Designing an antibody against a pentapeptide repeat protein

A binder must solve two chemical problems at once on this pentapeptide repeat-containing protein from Clostridioides difficile. The site, built from strands and loops, presents leucine and isoleucine side chains close to several carboxylates. Covering hydrocarbon is generally favorable, but taking water away from a charged group is costly unless the binder offers a polar partner in exchange.

Target sequence: MIGVRFDDCILKNVLFKDVLAKYSNFSFSKFKIVSILDSNFENSVFQEVKGDNLVFEYTNLKKANFNGTKLSGIDFTTNNIEGIEIGIDDIRGAIFDVSQAIDLTKLMGIIIK

Starting antibody variable domains: VH: QVQLVQSGAEVKKPGASVKVSCKASGYTFTSYDISWVRQAPGQGLEWMGVIYPVGYARYAQKLQGRVTMTTDTSTSTAYMELRSLRSDDTAVYYCARVRNRRFDVWGQGTTVTVSS VL: DIQMTQSPSSLSASVGDRVTITCRASEDVRSNLSWYQQKPGKAPKLLIYAASSLQTGVPSRFSGSGSGTDFTLTISSLQPEDFATYYCQQTYRGSTFGQGTKLEIK

A model of the two together, with the target as the first chain:
Amino acid sequence: MIGVRFDDCILKNVLFKDVLAKYSNFSFSKFKIVSILDSNFENSVFQEVKGDNLVFEYTNLKKANFNGTKLSGIDFTTNNIEGIEIGIDDIRGAIFDVSQAIDLTKLMGIIIK
Amino acid sequence: QVQLVQSGAEVKKPGASVKVSCKASGYTFTSYDISWVRQAPGQGLEWMGVIYPVGYARYAQKLQGRVTMTTDTSTSTAYMELRSLRSDDTAVYYCARVRNRRFDVWGQGTTVTVSS
Amino acid sequence: DIQMTQSPSSLSASVGDRVTITCRASEDVRSNLSWYQQKPGKAPKLLIYAASSLQTGVPSRFSGSGSGTDFTLTISSLQPEDFATYYCQQTYRGSTFGQGTKLEIK
């Protein structure tokens, strides 16, 4: 699925498991019951996605773009989020562990000593 | 009122199978995963697996190959089937709903006794 | 598999005491650690999730701390209804419970 385009789509009751989907594009899509498990979505784009019950587990989301996507209720604690692109208003209610929170502060330009 | 109500106690012989049901009410069934946990008499809790709303299940490595978890969204019911039963499968079997790794509501438990 | 080891296995304490139970993971589980209370014949009850977050409806005398591999459940002032077995649970990779800590009142 490398570079696959699902922009402006409706995904309902969809499972992505063991998928290689680097650079894939889901921008402006609507998600209803979508699970992304044990997959590689590095550099994928989830810009302006609207949805409900979106799950990421054990997934590489390095450098993935979530700008304009509200992440409330999404648990990122089992995923690689290094270099993830997130708008400051979009992270409200999303779940991260302590080390991930540190990574997010670096993306916001905060210097940690 | 969020509830998980499980099927009744079962007595089985070694080699048989058991299927336990877990009926959910009071919430949107497809907004939560269902996990199964068992507890042998006098022992601690043992995680068995989880089933996601999309119908995919993950199982504890120890039980891989003997357990199947399913759901019926039309009846808001989860099922756990354990095959090739052994005497050490005697336990209370719990279902729990899960969201964001929080097992916040549990069923009442189902006692399964495996004896010759 | 990630193993979870609780200490102590059992303890006795008096009403009003401060009680501490520890849990050690065999691997880094970040903050993916929950604590449960279980009374005889009952299903477990969630107390703490994400290492330190108090579940709705749980008294504030319960608190959790730690991250990585070492975690602690604290009951700041023990009450008669806190008589139970306590379990930790990692939820980072699948799930694993500790062996339990039985809390008895003197």

Binder residues are marked HC (heavy chain) or LC (light chain), and unmarked residues belong to the target. Numbering is sequential along each chain and follows no antibody scheme. All structures and binding effects here are computed, not measured, and may be mistaken. Each trial mutates the working design, the best found up to that point, and is compared with it.

Trial 1. HC Val54Asn replaces a CDR-H2 valine that rests against Leu15, Ile33 and Ser35. Predicted affinity falls sharply. No reliable bound structure emerges, but an amide is probably a poor substitute for hydrocarbon on this largely nonpolar patch. The valine stays.

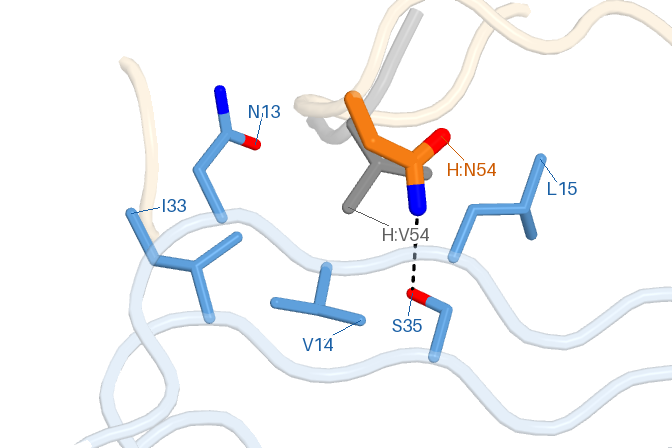
HC Val54Asn near target Leu15, Ile33 and Ser35, with the old side chain gray, the new one orange and target residues blue. Throughout, dashed lines are the polar contacts of just the one model drawn; the description keeps to bonds found in a majority of the models.

Trial 2. HC Arg58Lys alters a CDR-H2 residue that forms salt bridges with Asp38 and Glu57 and lies against Tyr58. The variant scores far below the working design and is discarded. Its placement is uncertain, but charge alone seems insufficient: lysine lacks the reach and the broad, flat hydrogen-bonding group of arginine.

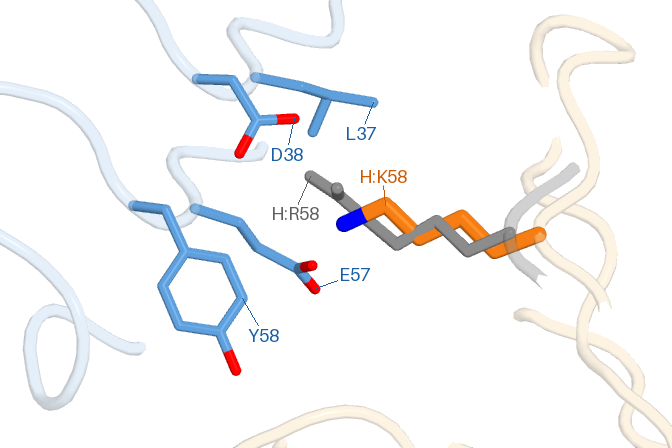
HC Arg58Lys with target Asp38, Glu57 and Tyr58.

Trial 3. HC Ser31Asn is paired with LC Gly94Val. The serine only grazes Asn53, while the CDR-L3 glycine makes a backbone hydrogen bond to Tyr58. The pair is predicted to be tolerated, without gain, and is not kept. Both contacts persist, as might be expected when one is marginal and the other needs no side chain.

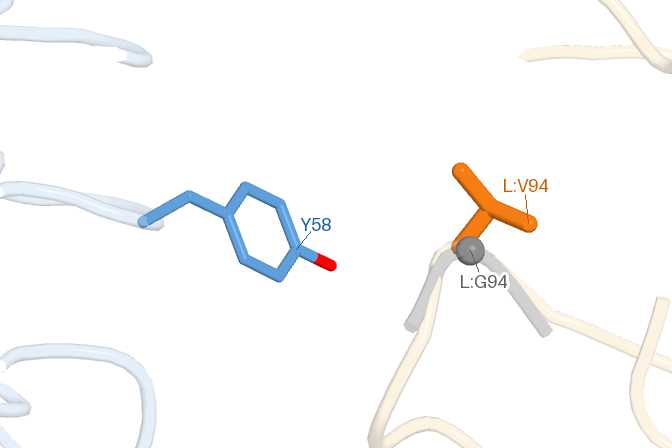
LC Gly94Val beside target Tyr58.

Trial 4. HC Thr30Asn and LC Asn32Thr change a threonine that touches Ile33 and hydrogen-bonds to Asn53 through backbone, and an asparagine that hydrogen-bonds to Thr77. Predicted affinity holds steady, so the working design stands. HC Asn30 preserves both interactions, whereas LC Thr32 merely brushes Thr77. The lost hydrogen bond appears to be worth little.

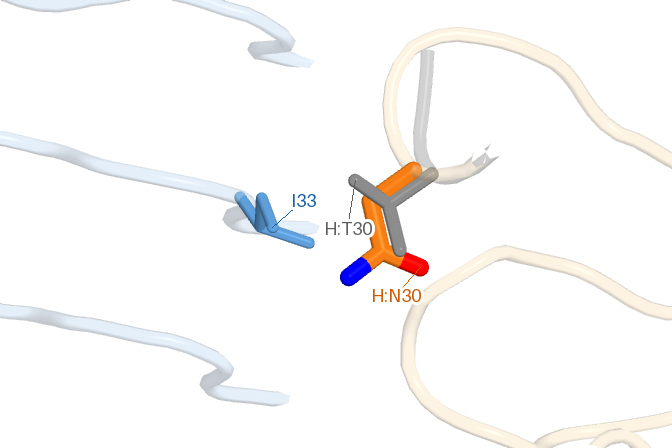
HC Thr30Asn beside target Ile33.

Trial 5. HC Tyr52Phe accompanies LC Ser31Thr. The tyrosine lies against Leu37 and Glu57 and hydrogen-bonds to the latter, while the serine scarcely reaches Val98. Together the mutations are predicted to be damaging, and both are dropped. The complex cannot be modelled with confidence. Removing the hydroxyl that serves Glu57 is the likelier cause, although neither mutation is tested alone.

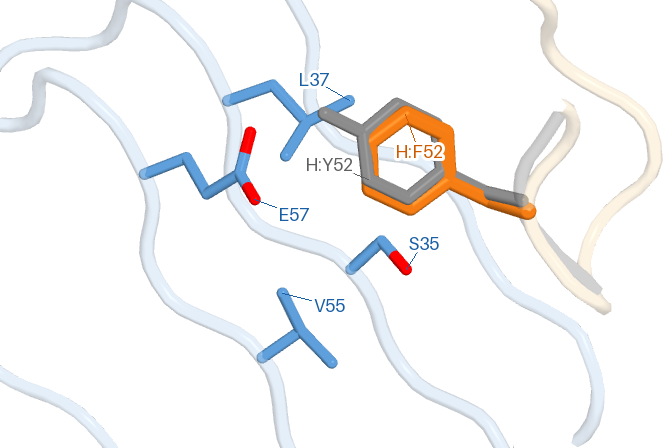
HC Tyr52Phe with target Leu37 and Glu57.

Trial 6. LC Gly94Leu puts a bulky side chain on the residue whose backbone bonds to Tyr58. The variant scores level with the working design, which keeps its glycine. Leucine, like valine, retains the bond and adds no contact, suggesting that there is room here but little to grip.

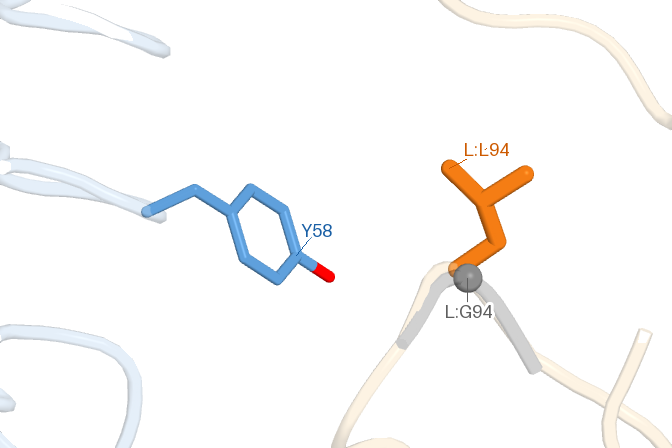
LC Gly94Leu beside target Tyr58.

Trial 7. HC Asn100Pro replaces a CDR-H3 residue that hydrogen-bonds to the Gly73 backbone and contacts Asp75 and Ile95. Predicted affinity falls steeply, and the mutation is rejected. There is no dependable structure to inspect, but proline cannot donate a hydrogen bond and may also distort the loop.

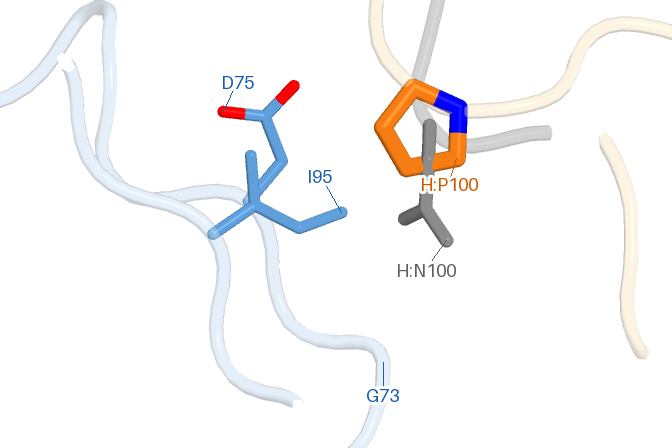
HC Asn100Pro with target Gly73, Asp75 and Ile95.

Trial 8. HC Asn100Gln lengthens the amide side chain that meets Gly73, and LC Tyr92Arg replaces a ring lying on Thr78, at a position with a backbone hydrogen bond to Tyr58. The combination is predicted to be neutral and is set aside. Glutamine keeps the Gly73 bond and the Ile95 contact, while HC Arg101 now leans on Asp75. LC Arg92 retains the Tyr58 bond and trades Thr78 for a hydrogen bond to the Thr77 backbone. Either amide seems adequate at HC position 100.

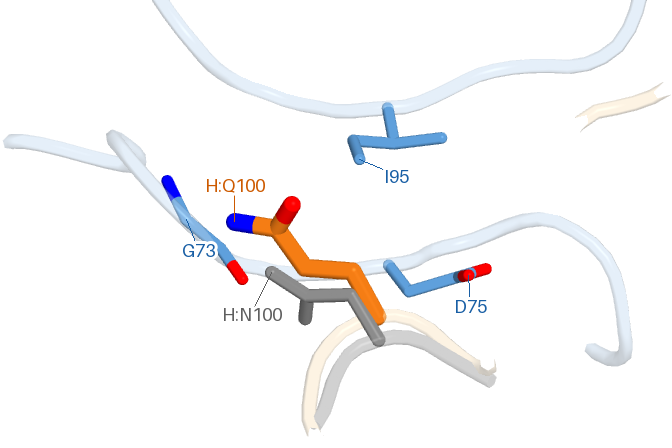
HC Asn100Gln with target Gly73, Asp75 and Ile95.

Trial 9. HC Val54Thr and HC Tyr56His both alter residues touching Leu15. The tyrosine also contacts Leu37 and Lys17, hydrogen-bonding to the lysine. This variant scores far below the working design and goes no further. Its bound arrangement is unresolved and the blame cannot be divided, but both mutations reduce nonpolar surface over the leucines, echoing trial 1.

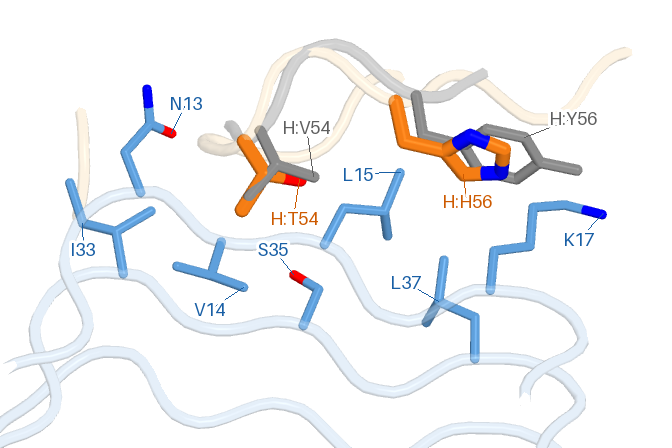
HC Val54Thr and HC Tyr56His with target Leu15, Lys17, Ile33, Ser35 and Leu37.

Trial 10. HC Arg101Tyr replaces a CDR-H3 arginine that forms salt bridges with Glu57 and Asp75 and both touches and hydrogen-bonds to Thr78. Predicted affinity rises, and the variant becomes the working design. The tyrosine lies against both acidic residues and hydrogen-bonds to Glu57. A rigid ring with a hydroxyl may fill this space better than a flexible cation, while costing less to strip of water.

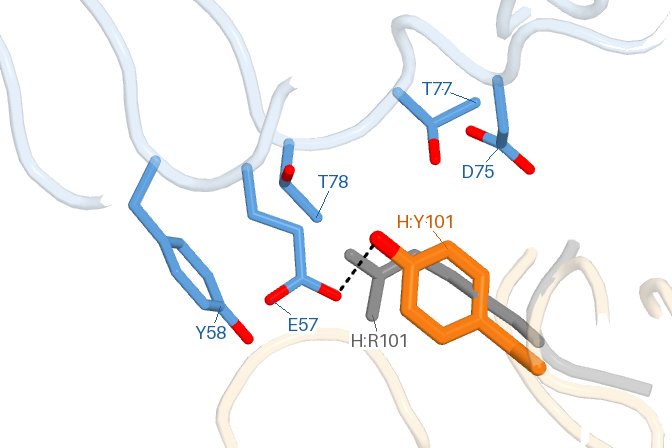
HC Arg101Tyr with target Glu57, Asp75 and Thr78.

Trial 11. LC Asn32Phe puts an aromatic ring in place of the CDR-L1 amide that hydrogen-bonds to Thr77. The mutation is predicted to be severely damaging and is not adopted. No trustworthy complex is obtained. Since trial 4 gave up the same bond without penalty, trouble accommodating the ring in this design is the more plausible explanation.

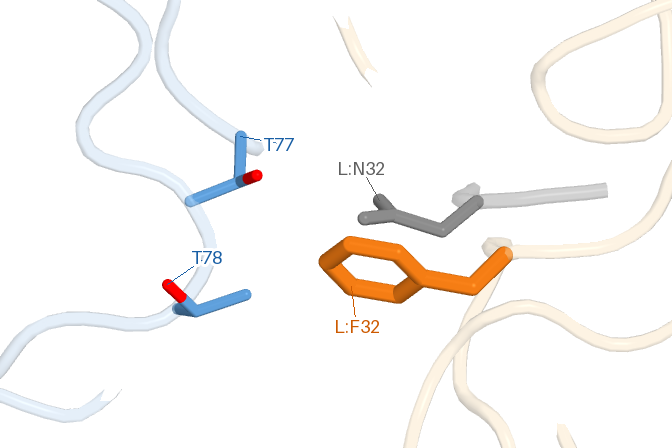
LC Asn32Phe with target Thr77 and Thr78.

Trial 12. HC Ser31Leu, at the fringe near Asn53, is combined with LC Asn32Phe, which again removes the amide bonded to Thr77. Predicted affinity falls a long way, and the working design is unchanged. The binding geometry is again uncertain. Phenylalanine alone does comparable harm, so little can be concluded about the leucine.

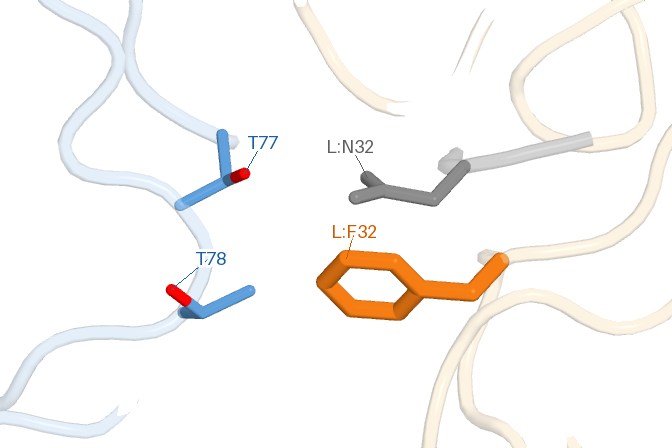
LC Asn32Phe, the light-chain mutation of this pair, near target Thr77 and Thr78.

Trial 13. HC Asp33Lys is combined with LC Asn32Phe. The aspartate has no stable target contact, though it sat near the like-charged Glu57 in the starting design, and the asparagine bonds to Thr77. The pair is predicted to be advantageous, and both mutations enter the working design. HC Lys33 forms a salt bridge with Glu57, and LC Phe32 settles against Thr77 and Thr78.

Neighboring contacts shift as well. HC Arg58 leaves Glu57 and Tyr58 and comes near the like-charged Lys17, HC Asn100 moves its hydrogen bond from Gly73 to Asp75, and HC Tyr101 gains one to Thr78. Only the lysine distinguishes this variant from trial 11, so its salt bridge may secure an arrangement in which the phenylalanine fits. Whether lysine would help without phenylalanine is untested.

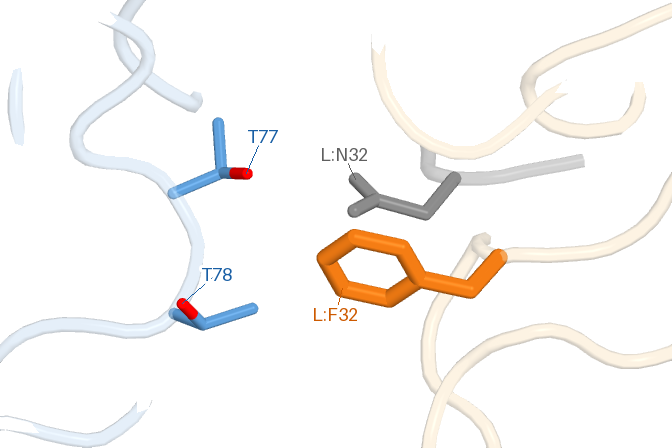
LC Asn32Phe against target Thr77 and Thr78.

Trial 14. HC Lys33Pro and HC Tyr101Arg replace the lysine paired with Glu57 and the tyrosine that contacts Glu57, Asp75 and Thr78. The variant scores far below the working design, so both residues stay. No convincing complex is modelled. Each mutation removes a residue associated with an earlier gain, and proline may strain the backbone, but their shares cannot be separated.

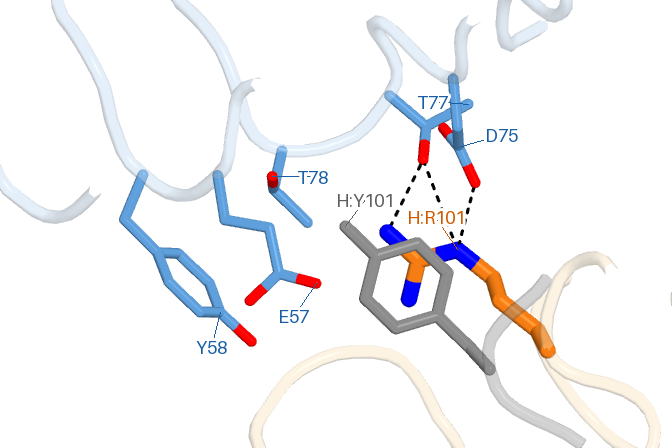
HC Tyr101Arg with target Glu57, Asp75 and Thr78.

Trial 15. LC Phe32Ile exchanges the ring lying on Thr77 and Thr78 for a branched aliphatic group. Predicted affinity falls, and phenylalanine is retained. Isoleucine only skims the threonines. LC Tyr92 gains contact with Thr78, but HC Val54 loses Val14 and HC Asn100 loses its bond to Asp75. With HC Lys33 present, a broad ring seems to suit this surface better than a smaller hydrophobic side chain.

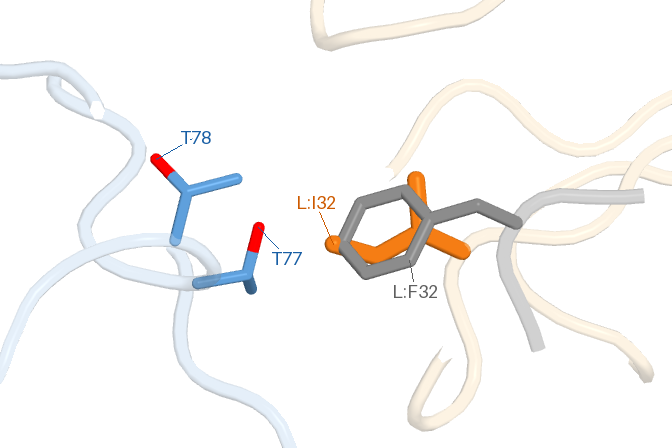
LC Phe32Ile with target Thr77 and Thr78.

Trial 16. HC Phe29Ser and HC Ser31Val alter CDR-H1, where the phenylalanine makes no lasting target contact and the serine grazes Asn53. The variant scores above the working design and replaces it. HC Val31 rests against Asn53 and makes a backbone hydrogen bond to it, HC Ser29 lightly touches Asp52, and HC Thr30 loses contact with Ile33. The loop may have resettled against Asn53, but neither mutation can be credited individually.

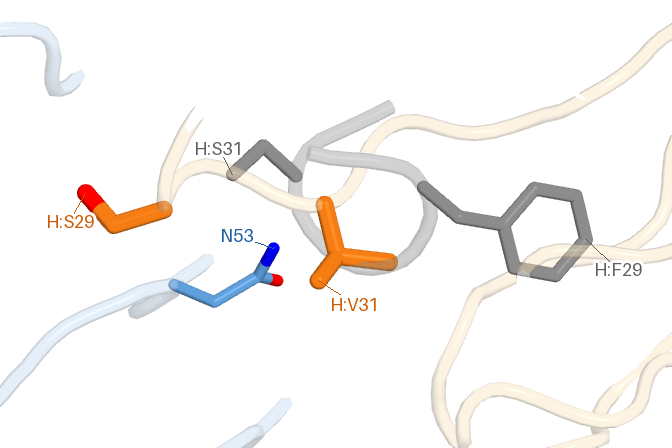
HC Ser31Val and HC Phe29Ser, shown with target Asn53.

Trial 17. HC Val31Leu enlarges the residue against Asn53, and LC Thr91Leu alters one that hardly contacts Tyr58. Predicted affinity is essentially unchanged, and neither mutation is kept. HC Leu31 retains the backbone bond but lies on Ile33 instead of Asn53, apparently an even exchange. LC Leu91 remains peripheral.

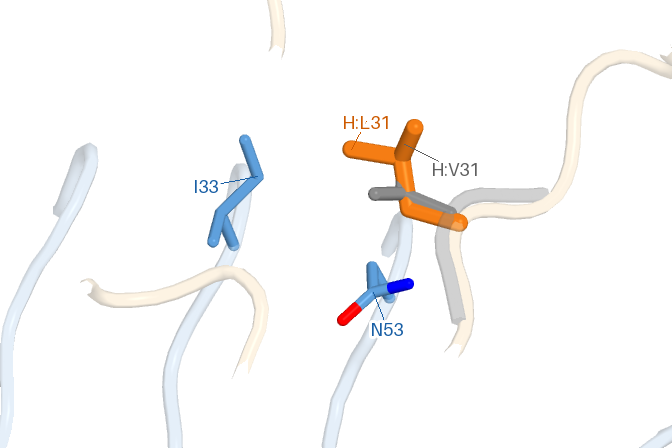
HC Val31Leu with target Ile33 and Asn53.

The best design overall is that of trial 16, carrying HC Phe29Ser, HC Ser31Val, HC Asp33Lys, HC Arg101Tyr and LC Asn32Phe. Its predicted affinity is far above that of the starting design, although confidence in the modelled interface is only moderate.

Final sequence: VH: QVQLVQSGAEVKKPGASVKVSCKASGYTSTVYKISWVRQAPGQGLEWMGVIYPVGYARYAQKLQGRVTMTTDTSTSTAYMELRSLRSDDTAVYYCARVRNYRFDVWGQGTTVTVSS VL: DIQMTQSPSSLSASVGDRVTITCRASEDVRSFLSWYQQKPGKAPKLLIYAASSLQTGVPSRFSGSGSGTDFTLTISSLQPEDFATYYCQQTYRGSTFGQGTKLEIK

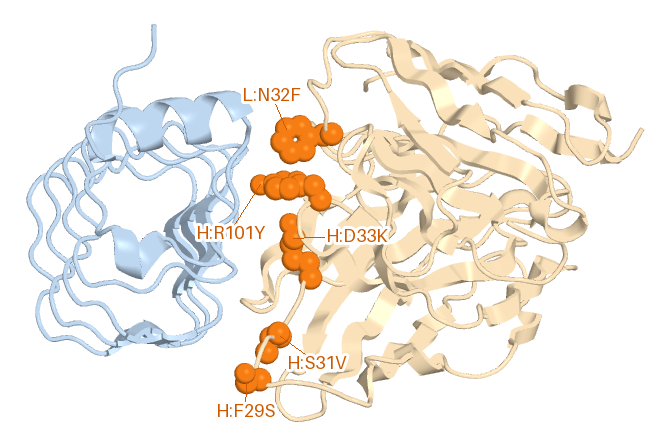
The final complex, with the target pale blue, the binder pale orange and side chains that differ from the start as orange spheres.

The predictions favor a binder that covers the patch around Leu15 and Leu37 with nonpolar surface, supplied here by HC Val54 and HC Tyr56. The acidic residues appear to want individually suited partners. HC Lys33 and the hydroxyl of HC Tyr52 serve Glu57, HC Arg58 pairs with Asp38, and the amide of HC Asn100 meets Asp75. LC Arg30 also forms a salt bridge with Asp97, though it is never varied.

Around Asp75, Thr77 and Thr78, the predictions favor aromatic rings: tyrosine at HC position 101 and, in the company of HC Lys33, phenylalanine at LC position 32. At the rim, HC Ser29 with valine or leucine at HC position 31 suits the surface near Asn53, while LC positions 92 and 94 reach Tyr58 through backbone and allow some freedom of side chain.

The changes to avoid, on these predictions, are polar substitutions over the leucine patch, lysine for HC Arg58, proline at HC position 100, LC Phe32 alongside HC Asp33, and probably loss of the HC Tyr52 hydroxyl. Acidic as the site is, the modelled fit of each side chain among its neighbors seems to matter more than positive charge alone.